# Tuning a minibinder against a family 28 glycosyl transferase

The target was a protein from Lactobacillales containing a glycosyl transferase family 28 C-terminal domain, and the sequence used may represent just one domain of it.

Target sequence: MIFVTVGTHEQPFDRLLKKIDGLIESGDITESVFIQTGYSDYVPKFAKSKQFLSNIEMEKNIDEARIVITHGGPASFLSVLSKGKIPIVVPRLLKFNEHVNNHQVVFAEKVVNKGYPIKLVTNIDDILSFIEEYKENDMERQYNSHNEKFVADFSHIIVNMVR

Starting binder, 72 residues: MLTIKLKIISPDEFVLIVRDDKGNEYRLIFDDDFEIRVYKNGKFLKTLDEEAYEKLFSIILAQGGEFEIEIN

Computed backbone of the complex, before any changes:
Amino acid sequence: MIFVTVGTHEQPFDRLLKKIDGLIESGDITESVFIQTGYSDYVPKFAKSKQFLSNIEMEKNIDEARIVITHGGPASFLSVLSKGKIPIVVPRLLKFNEHVNNHQVVFAEKVVNKGYPIKLVTNIDDILSFIEEYKENDMERQYNSHNEKFVADFSHIIVNMVR
Amino acid sequence: MLTIKLKIISPDEFVLIVRDDKGNEYRLIFDDDFEIRVYKNGKFLKTLDEEAYEKLFSIILAQGGEFEIEIN
């Protein structure tokens, strides 16, 4: 099943909801879809949906999903990564009045540039290709989880907290 | 010695629980507005900015959900 989550930001994310629901209607998506819609105005006609999920419901859907599609909120795509899954990430964009700035897309681009395994969708019309090409393989990634700058940055931040 | 544990608390927030060897507990609450609210032993201490958010997020991705760091 495909799980879609748009977070709880007060501006609607109807662009994503309409795209997914339209792909179900057309028959391009035949797998079952569950959508967490938040404060969006569009109510899916073909996908099952709920506005808000508890943390337990969220974890269950992430665990059960083959594909998780998230908005660009770091908590949302981190929750997928922490379960060992690669999320498809669709950032909210200022130009569509989905957020008050473009921090989601800017941050998601930085995550990709650091080599972390998210599938960043910057053009909604590409989302079907991301779904069709999705593979549940572990991506081999060269990442040095241990370096002096990393430890120094963390220690510096923590020490400054206790001042 | 600090012990750090990650906990997802909602669709929009996650927390780093940091415990030192003196019995203090810090909760660093990361939100989707790229700010971190810091609580010491349950009491609000300060807010950290987006620069700290990005650095700490990178550390979380590198280390996973549970780790220990020795500080001087």

The target's site was largely helical. It included a nonpolar patch around Pro74, Leu78 and Phe107, a C-terminal helix bearing Phe150, Phe154, Ile157 and Met161, and a loop containing Gly7 and Thr8. Every structure and binding effect described here was computed, not measured. Each step altered the working design, meaning the best one so far, and was compared with it.

## Step 1: E50L

Glu50, in the binder's helix, rested against the target's His103. With E50L, predicted affinity held, and the substitution was not kept. Leucine lay against the same histidine, suggesting that this contact did not depend on charge.

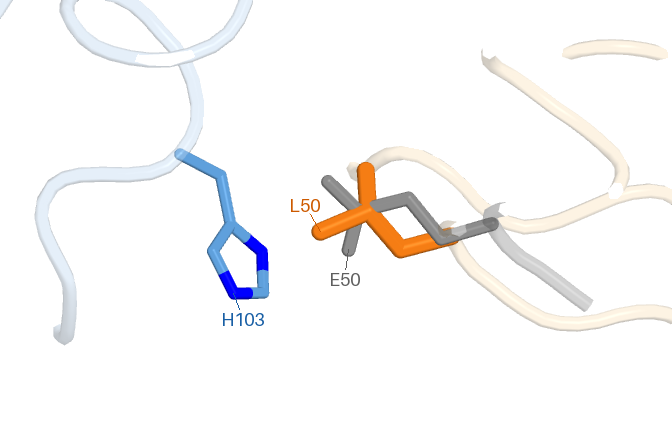
E50L beside His103, with the old side chain in gray, the new one in orange and target residues in blue, as in all the close-ups. Each close-up shows one of several predicted models, with close polar atoms joined by dashes; only those that persist from model to model count as bonds in the text.

## Step 2: L28Y, D32L and E54L

The binder's Leu28 touched target Met161, its loop residue Asp32 hydrogen-bonded to the Ala75 backbone, and its Glu54 formed a salt bridge with Lys110. In the model, the three substitutions made the binder less potent, and they were dropped.

Tyr28 reached the target's Ile158 and Val162, but Leu32 found no steady partner, and Leu54 lay against Phe107 and Lys110 without the salt bridge. Losing those polar interactions may have outweighed the new packing, though no one substitution could be blamed.

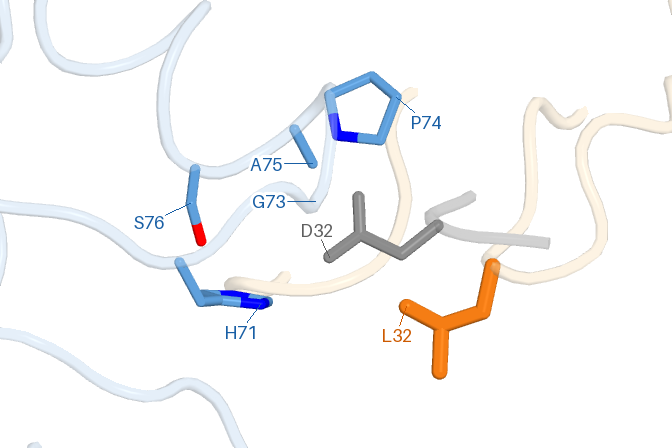
D32L with target His71, Gly73, Pro74, Ala75 and Ser76.

## Step 3: F34D and F57H

The binder's Phe34 lay against target Pro74, His103, Gln104 and Phe107, and its Phe57 against Pro74, Phe77, Leu78 and Phe107. F34D and F57H together greatly weakened predicted binding and were discarded.

No reliable bound arrangement emerged, so the new contacts were unknown. Putting a carboxylate and a polar ring against a mostly nonpolar patch probably meant stripping water from them for little return.

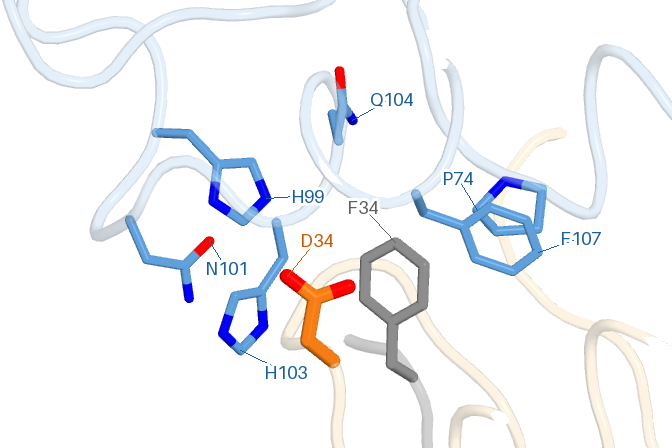
F34D among target residues including Pro74, His103, Gln104 and Phe107.

## Step 4: K5T and Q63Y

The binder's Lys5 had no lasting target contact, while its Gln63 hydrogen-bonded to the backbone of target Ser145. Computed binding after these substitutions appeared unchanged, and neither was retained. Thr5 also stayed clear of the target, and Tyr63 packed against Phe150, perhaps an even trade for the hydrogen bond.

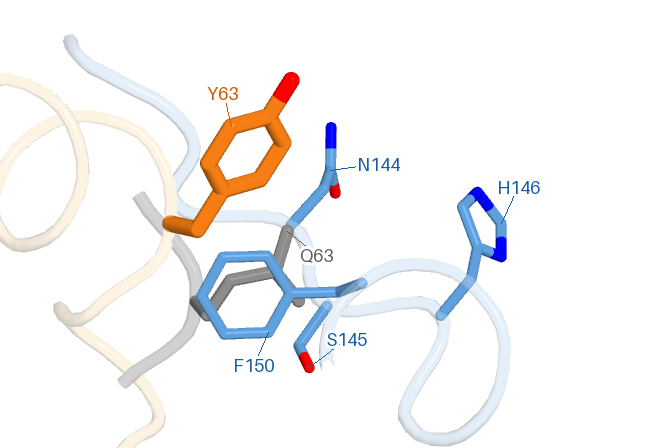
Q63Y near target Asn144, Ser145, His146 and Phe150.

## Step 5: L28F and D32Y

Binder Leu28, against target Met161, and Asp32, against Gly73 and the Ala75 backbone, were both made aromatic. As a result, predicted affinity decreased, and the pair was set aside.

Phe28 met the target's Ile158 and Val162, and Tyr32 met His9. As in step 2, a ring at 28 accompanied the removal of Asp32, so either crowding or the missing hydrogen bond could have been responsible.

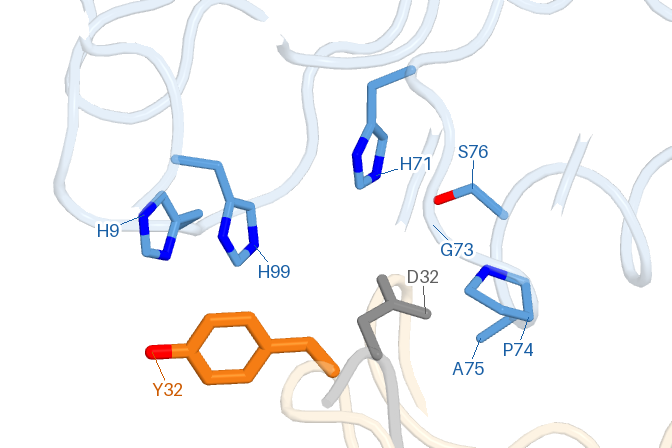
D32Y among target residues including His9, Gly73 and Ala75.

## Step 6: K55M

Lys55, in the binder's helix, leaned on target Ile157. The model suggested that K55M left the binder about equally potent, and it was not adopted. Methionine touched the target's Met161 instead, apparently swapping one nonpolar contact for another. Binder Asp32 also lost its hydrogen bond, so that bond alone may not explain steps 2 and 5.

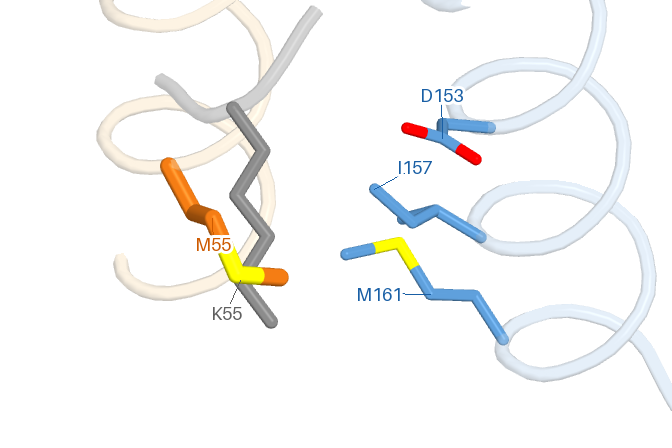
K55M beside target Asp153, Ile157 and Met161.

## Step 7: I9L and A62S

Ile9, in a binder loop, only grazed target Asn55, while Ala62, in the binder's helix, packed against Tyr143 and Phe150. The two substitutions improved predicted binding, and both entered the working design.

Leu9 hydrogen-bonded through its backbone to the target's Asn55, whereas Ser62 merely brushed Tyr116, Tyr143 and Asn144. A better-seated loop was a plausible explanation, but neither substitution was tested alone.

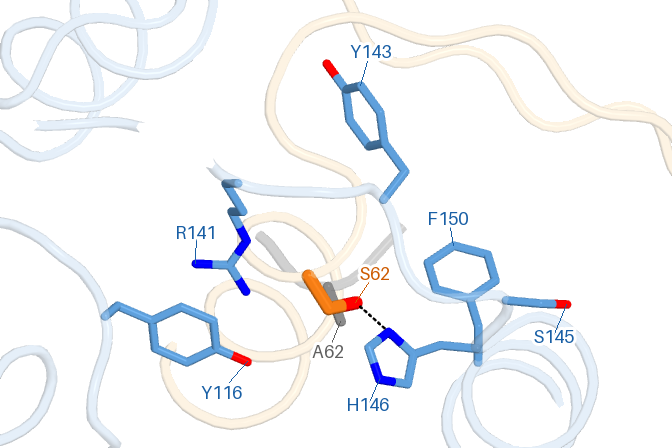
A62S among target residues including Tyr116, Tyr143 and Phe150.

## Step 8: D12K

Asp12, in that same binder loop, hydrogen-bonded to target Thr8. After D12K, modelled binding appeared improved, and lysine was carried forward.

Lys12 packed against Thr8 without the hydrogen bond, and the neighboring binder residue Pro11 gained contact with the target's Gly7 and Thr8. The benefit may have come from the loop settling closer, since no salt bridge appeared to account for it.

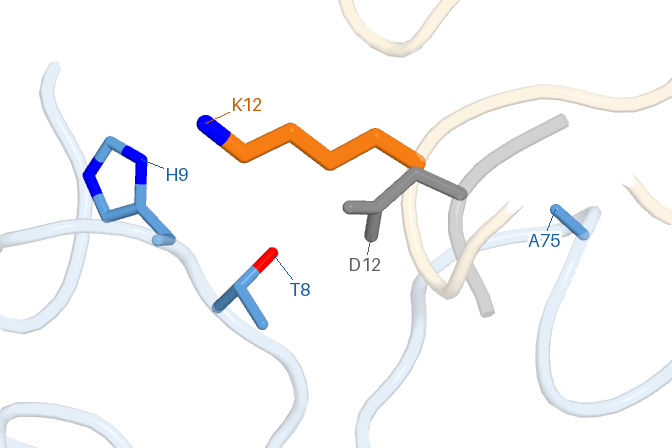
D12K next to target Thr8, His9 and Ala75.

## Step 9: S10Q and L56W

The binder's Ser10 skimmed target Asn55 and Ala75, and its Leu56 packed against Phe154 and Ile157. With these substitutions, predicted affinity fell sharply, and both were rejected.

Trp56 extended its reach to the target's Ile158 and Met161, and Gln10 made a backbone hydrogen bond to Asn55. However, binder Leu9 lost its bond to Asn55, Leu6 left Leu78, and Pro11 left Gly7. The bulky indole may have pried the binder out of position, although S10Q could also have disturbed the loop.

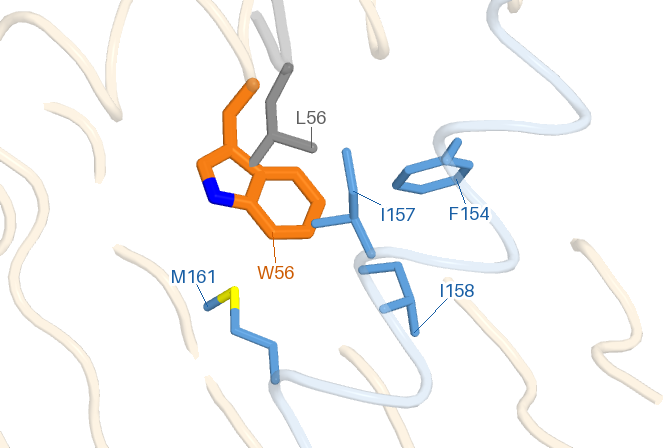
L56W against target Phe154, Ile157, Ile158 and Met161.

## Step 10: I4V, P11D and F34Y

Binder Ile4 touched target Phe154. Pro11 lay against the target's Gly7 and Thr8 and hydrogen-bonded through its backbone to Ser76, while Phe34 covered Pro74, His103 and Phe107. The trio was predicted to make the binder more potent and joined the working design.

Val4 and Tyr34 kept their predecessors' partners. Asp11 did too, and added hydrogen bonds to both the backbone and side chain of target Thr8. Carboxylates readily accept such bonds, making P11D the likeliest contributor, though it was never isolated.

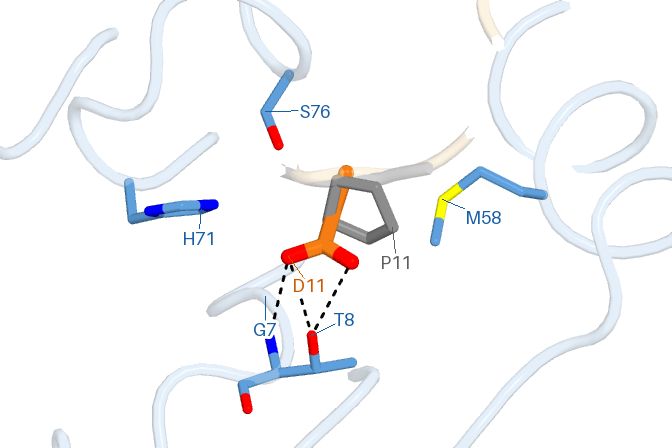
P11D with target Gly7, Thr8, Met58, His71 and Ser76.

## Step 11: F57R and E70R

The binder's Phe57 sat among target Pro74, Phe77, Leu78, Phe107 and Val111, while its Glu70 scarcely reached Val151. Replacing both with arginine severely weakened computed binding, and neither was kept.

The model could not place this binder with confidence. Burying a charge in the nonpolar pocket was the likely cause. Step 3 had also put a polar residue at 57, though both steps included a second substitution.

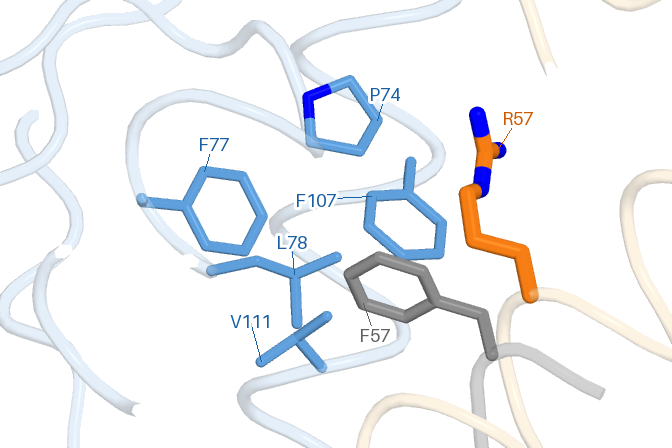
F57R amid target Pro74, Phe77, Leu78, Phe107 and Val111.

## Step 12: I69K

Ile69, on the binder's last strand, touched target Phe150 and Val151. Predicted binding after I69K seemed unchanged, so isoleucine stayed. Lysine hydrogen-bonded to the target's Ser82 instead, suggesting that the original packing was dispensable.

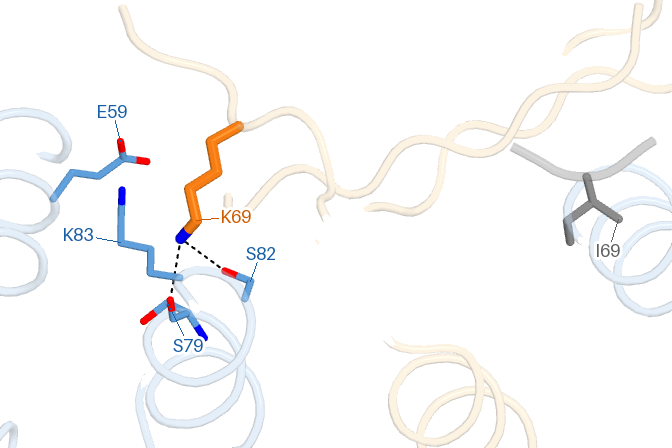
I69K near target Glu59, Ser79, Ser82 and Lys83, with the old binder laid onto the new pose.

## Step 13: A52F and Y53F

In the binder's helix, Ala52 hardly touched target Met161, while Tyr53 lay against Pro74 and Phe107. With both changed to phenylalanine, expected affinity held, and the pair was not retained. Phe52 reached the target's Ile157, and Phe53 kept the tyrosine's partners, implying that the ring at 53 mattered more than its hydroxyl.

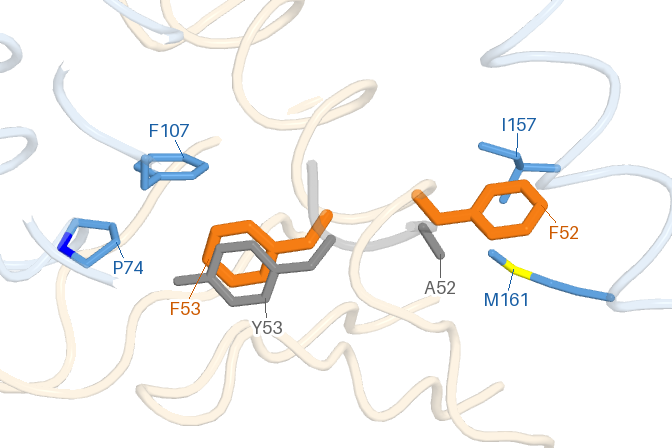
Y53F and A52F with target Pro74, Phe107, Ile157 and Met161.

## Step 14: G65N and E66D

The binder's loop residues Gly65 and Glu66 had no stable contact with the target. Substituting them left the modelled binder about as potent, and the originals stayed. Asn65 only brushed target Leu81, Ser82, Gly84 and Met139, and Asp66 skimmed Asn144 and Asn147, probably too lightly to matter.

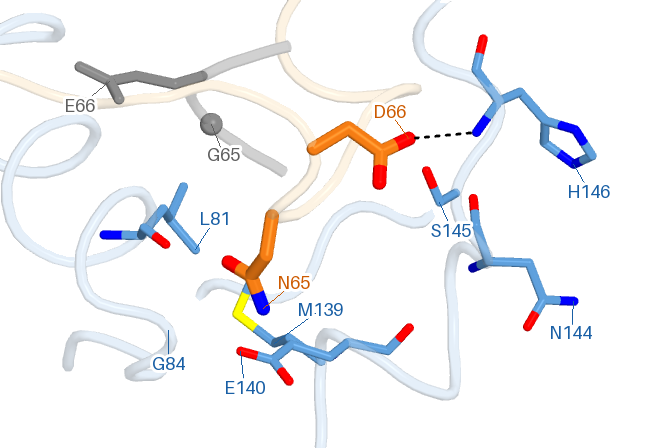
G65N and E66D near target residues including Leu81, Gly84, Met139 and Asn144, with the old binder laid onto the new pose.

## Step 15: Q63M and I69K

Binder Gln63 now rested on target Phe150, and Ile69 on Phe150 and Val151. These substitutions had no clear effect on predicted binding and were not adopted. Met63 lay against the target's Phe154, while Lys69 found no steady partner this time. Both positions seemed tolerant, and the Ser82 bond of step 12 seemed incidental.

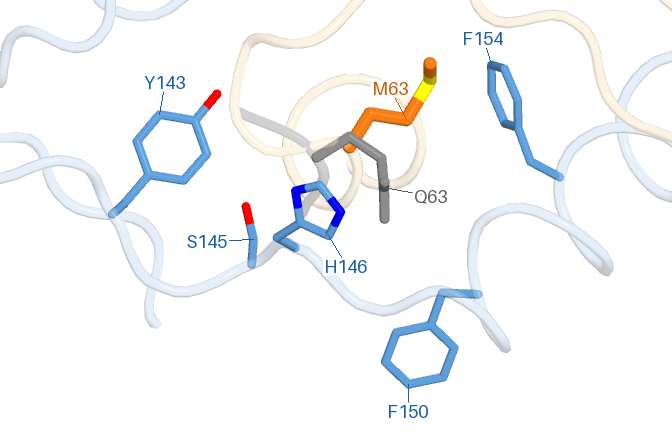
Q63M among target Tyr143, Ser145, His146, Phe150 and Phe154.

## Step 16: A52F

Binder Ala52, only just in reach of target Met161, was changed on its own. Computed binding after A52F looked unchanged, and alanine was kept. The ring again touched the target's Ile157, apparently to little benefit. Read alongside step 13, this suggested that Y53F was also roughly neutral.

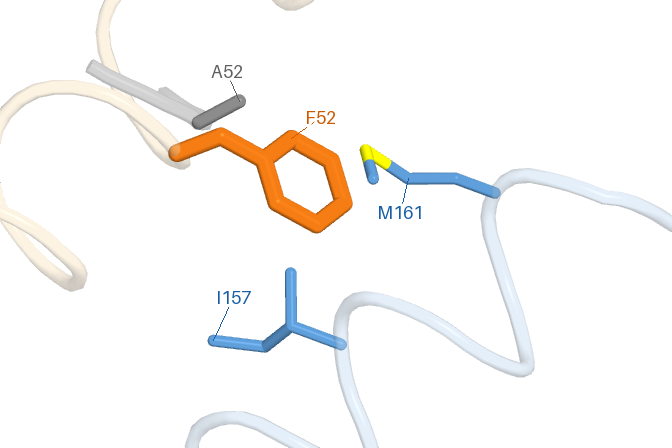
A52F beside target Ile157 and Met161.

## The resulting design

The best design was the one from step 10, carrying I4V, I9L, P11D, D12K, F34Y and A62S. It was predicted to bind far better than the starting binder, with a confidently modelled interface.

Final sequence: MLTVKLKILSDKEFVLIVRDDKGNEYRLIFDDDYEIRVYKNGKFLKTLDEEAYEKLFSIILSQGGEFEIEIN

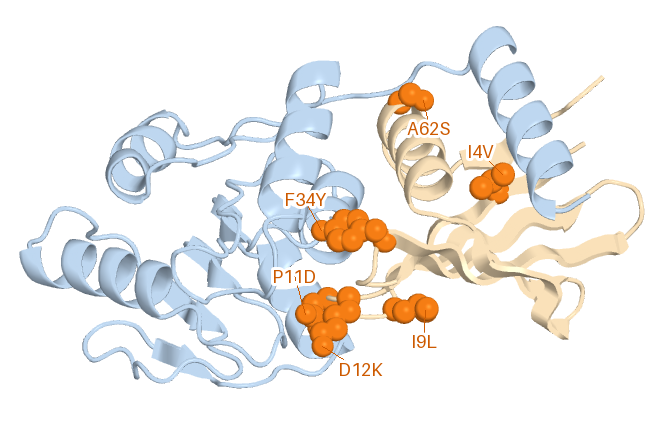
The whole final complex, with the target in pale blue, the binder in pale orange and side chains that differ from the start as orange spheres.

## What this target wants from a binder

The predictions favored aromatic side chains over the target's Pro74 and Phe107 patch: phenylalanine at binder position 57, and phenylalanine or tyrosine at 34 and 53. Binder Leu6, Ile8, Phe14 and Ile60 covered the adjoining Leu78. Along the target's C-terminal helix, the favored design used modest aliphatic residues, including Val4, Leu56 and Ile59 around Phe154.

Polar contacts flanked this core. Every predicted gain included a substitution in the binder loop at 9 to 12, which ended with Leu9 bonded to target Asn55 and Asp11 to Thr8 and Ser76, with lysine favored over aspartate at 12. The binder also retained Glu54 opposite Lys110 and Ser58 opposite Lys114 and Tyr116.

The predictions argued against polar or charged replacements for the rings at 34 and 57, tryptophan at 56, and an aromatic at 28 combined with loss of Asp32, although all were tested alongside other changes. Extra nonpolar character at 50, 52, 55 or 63 brought no predicted gain.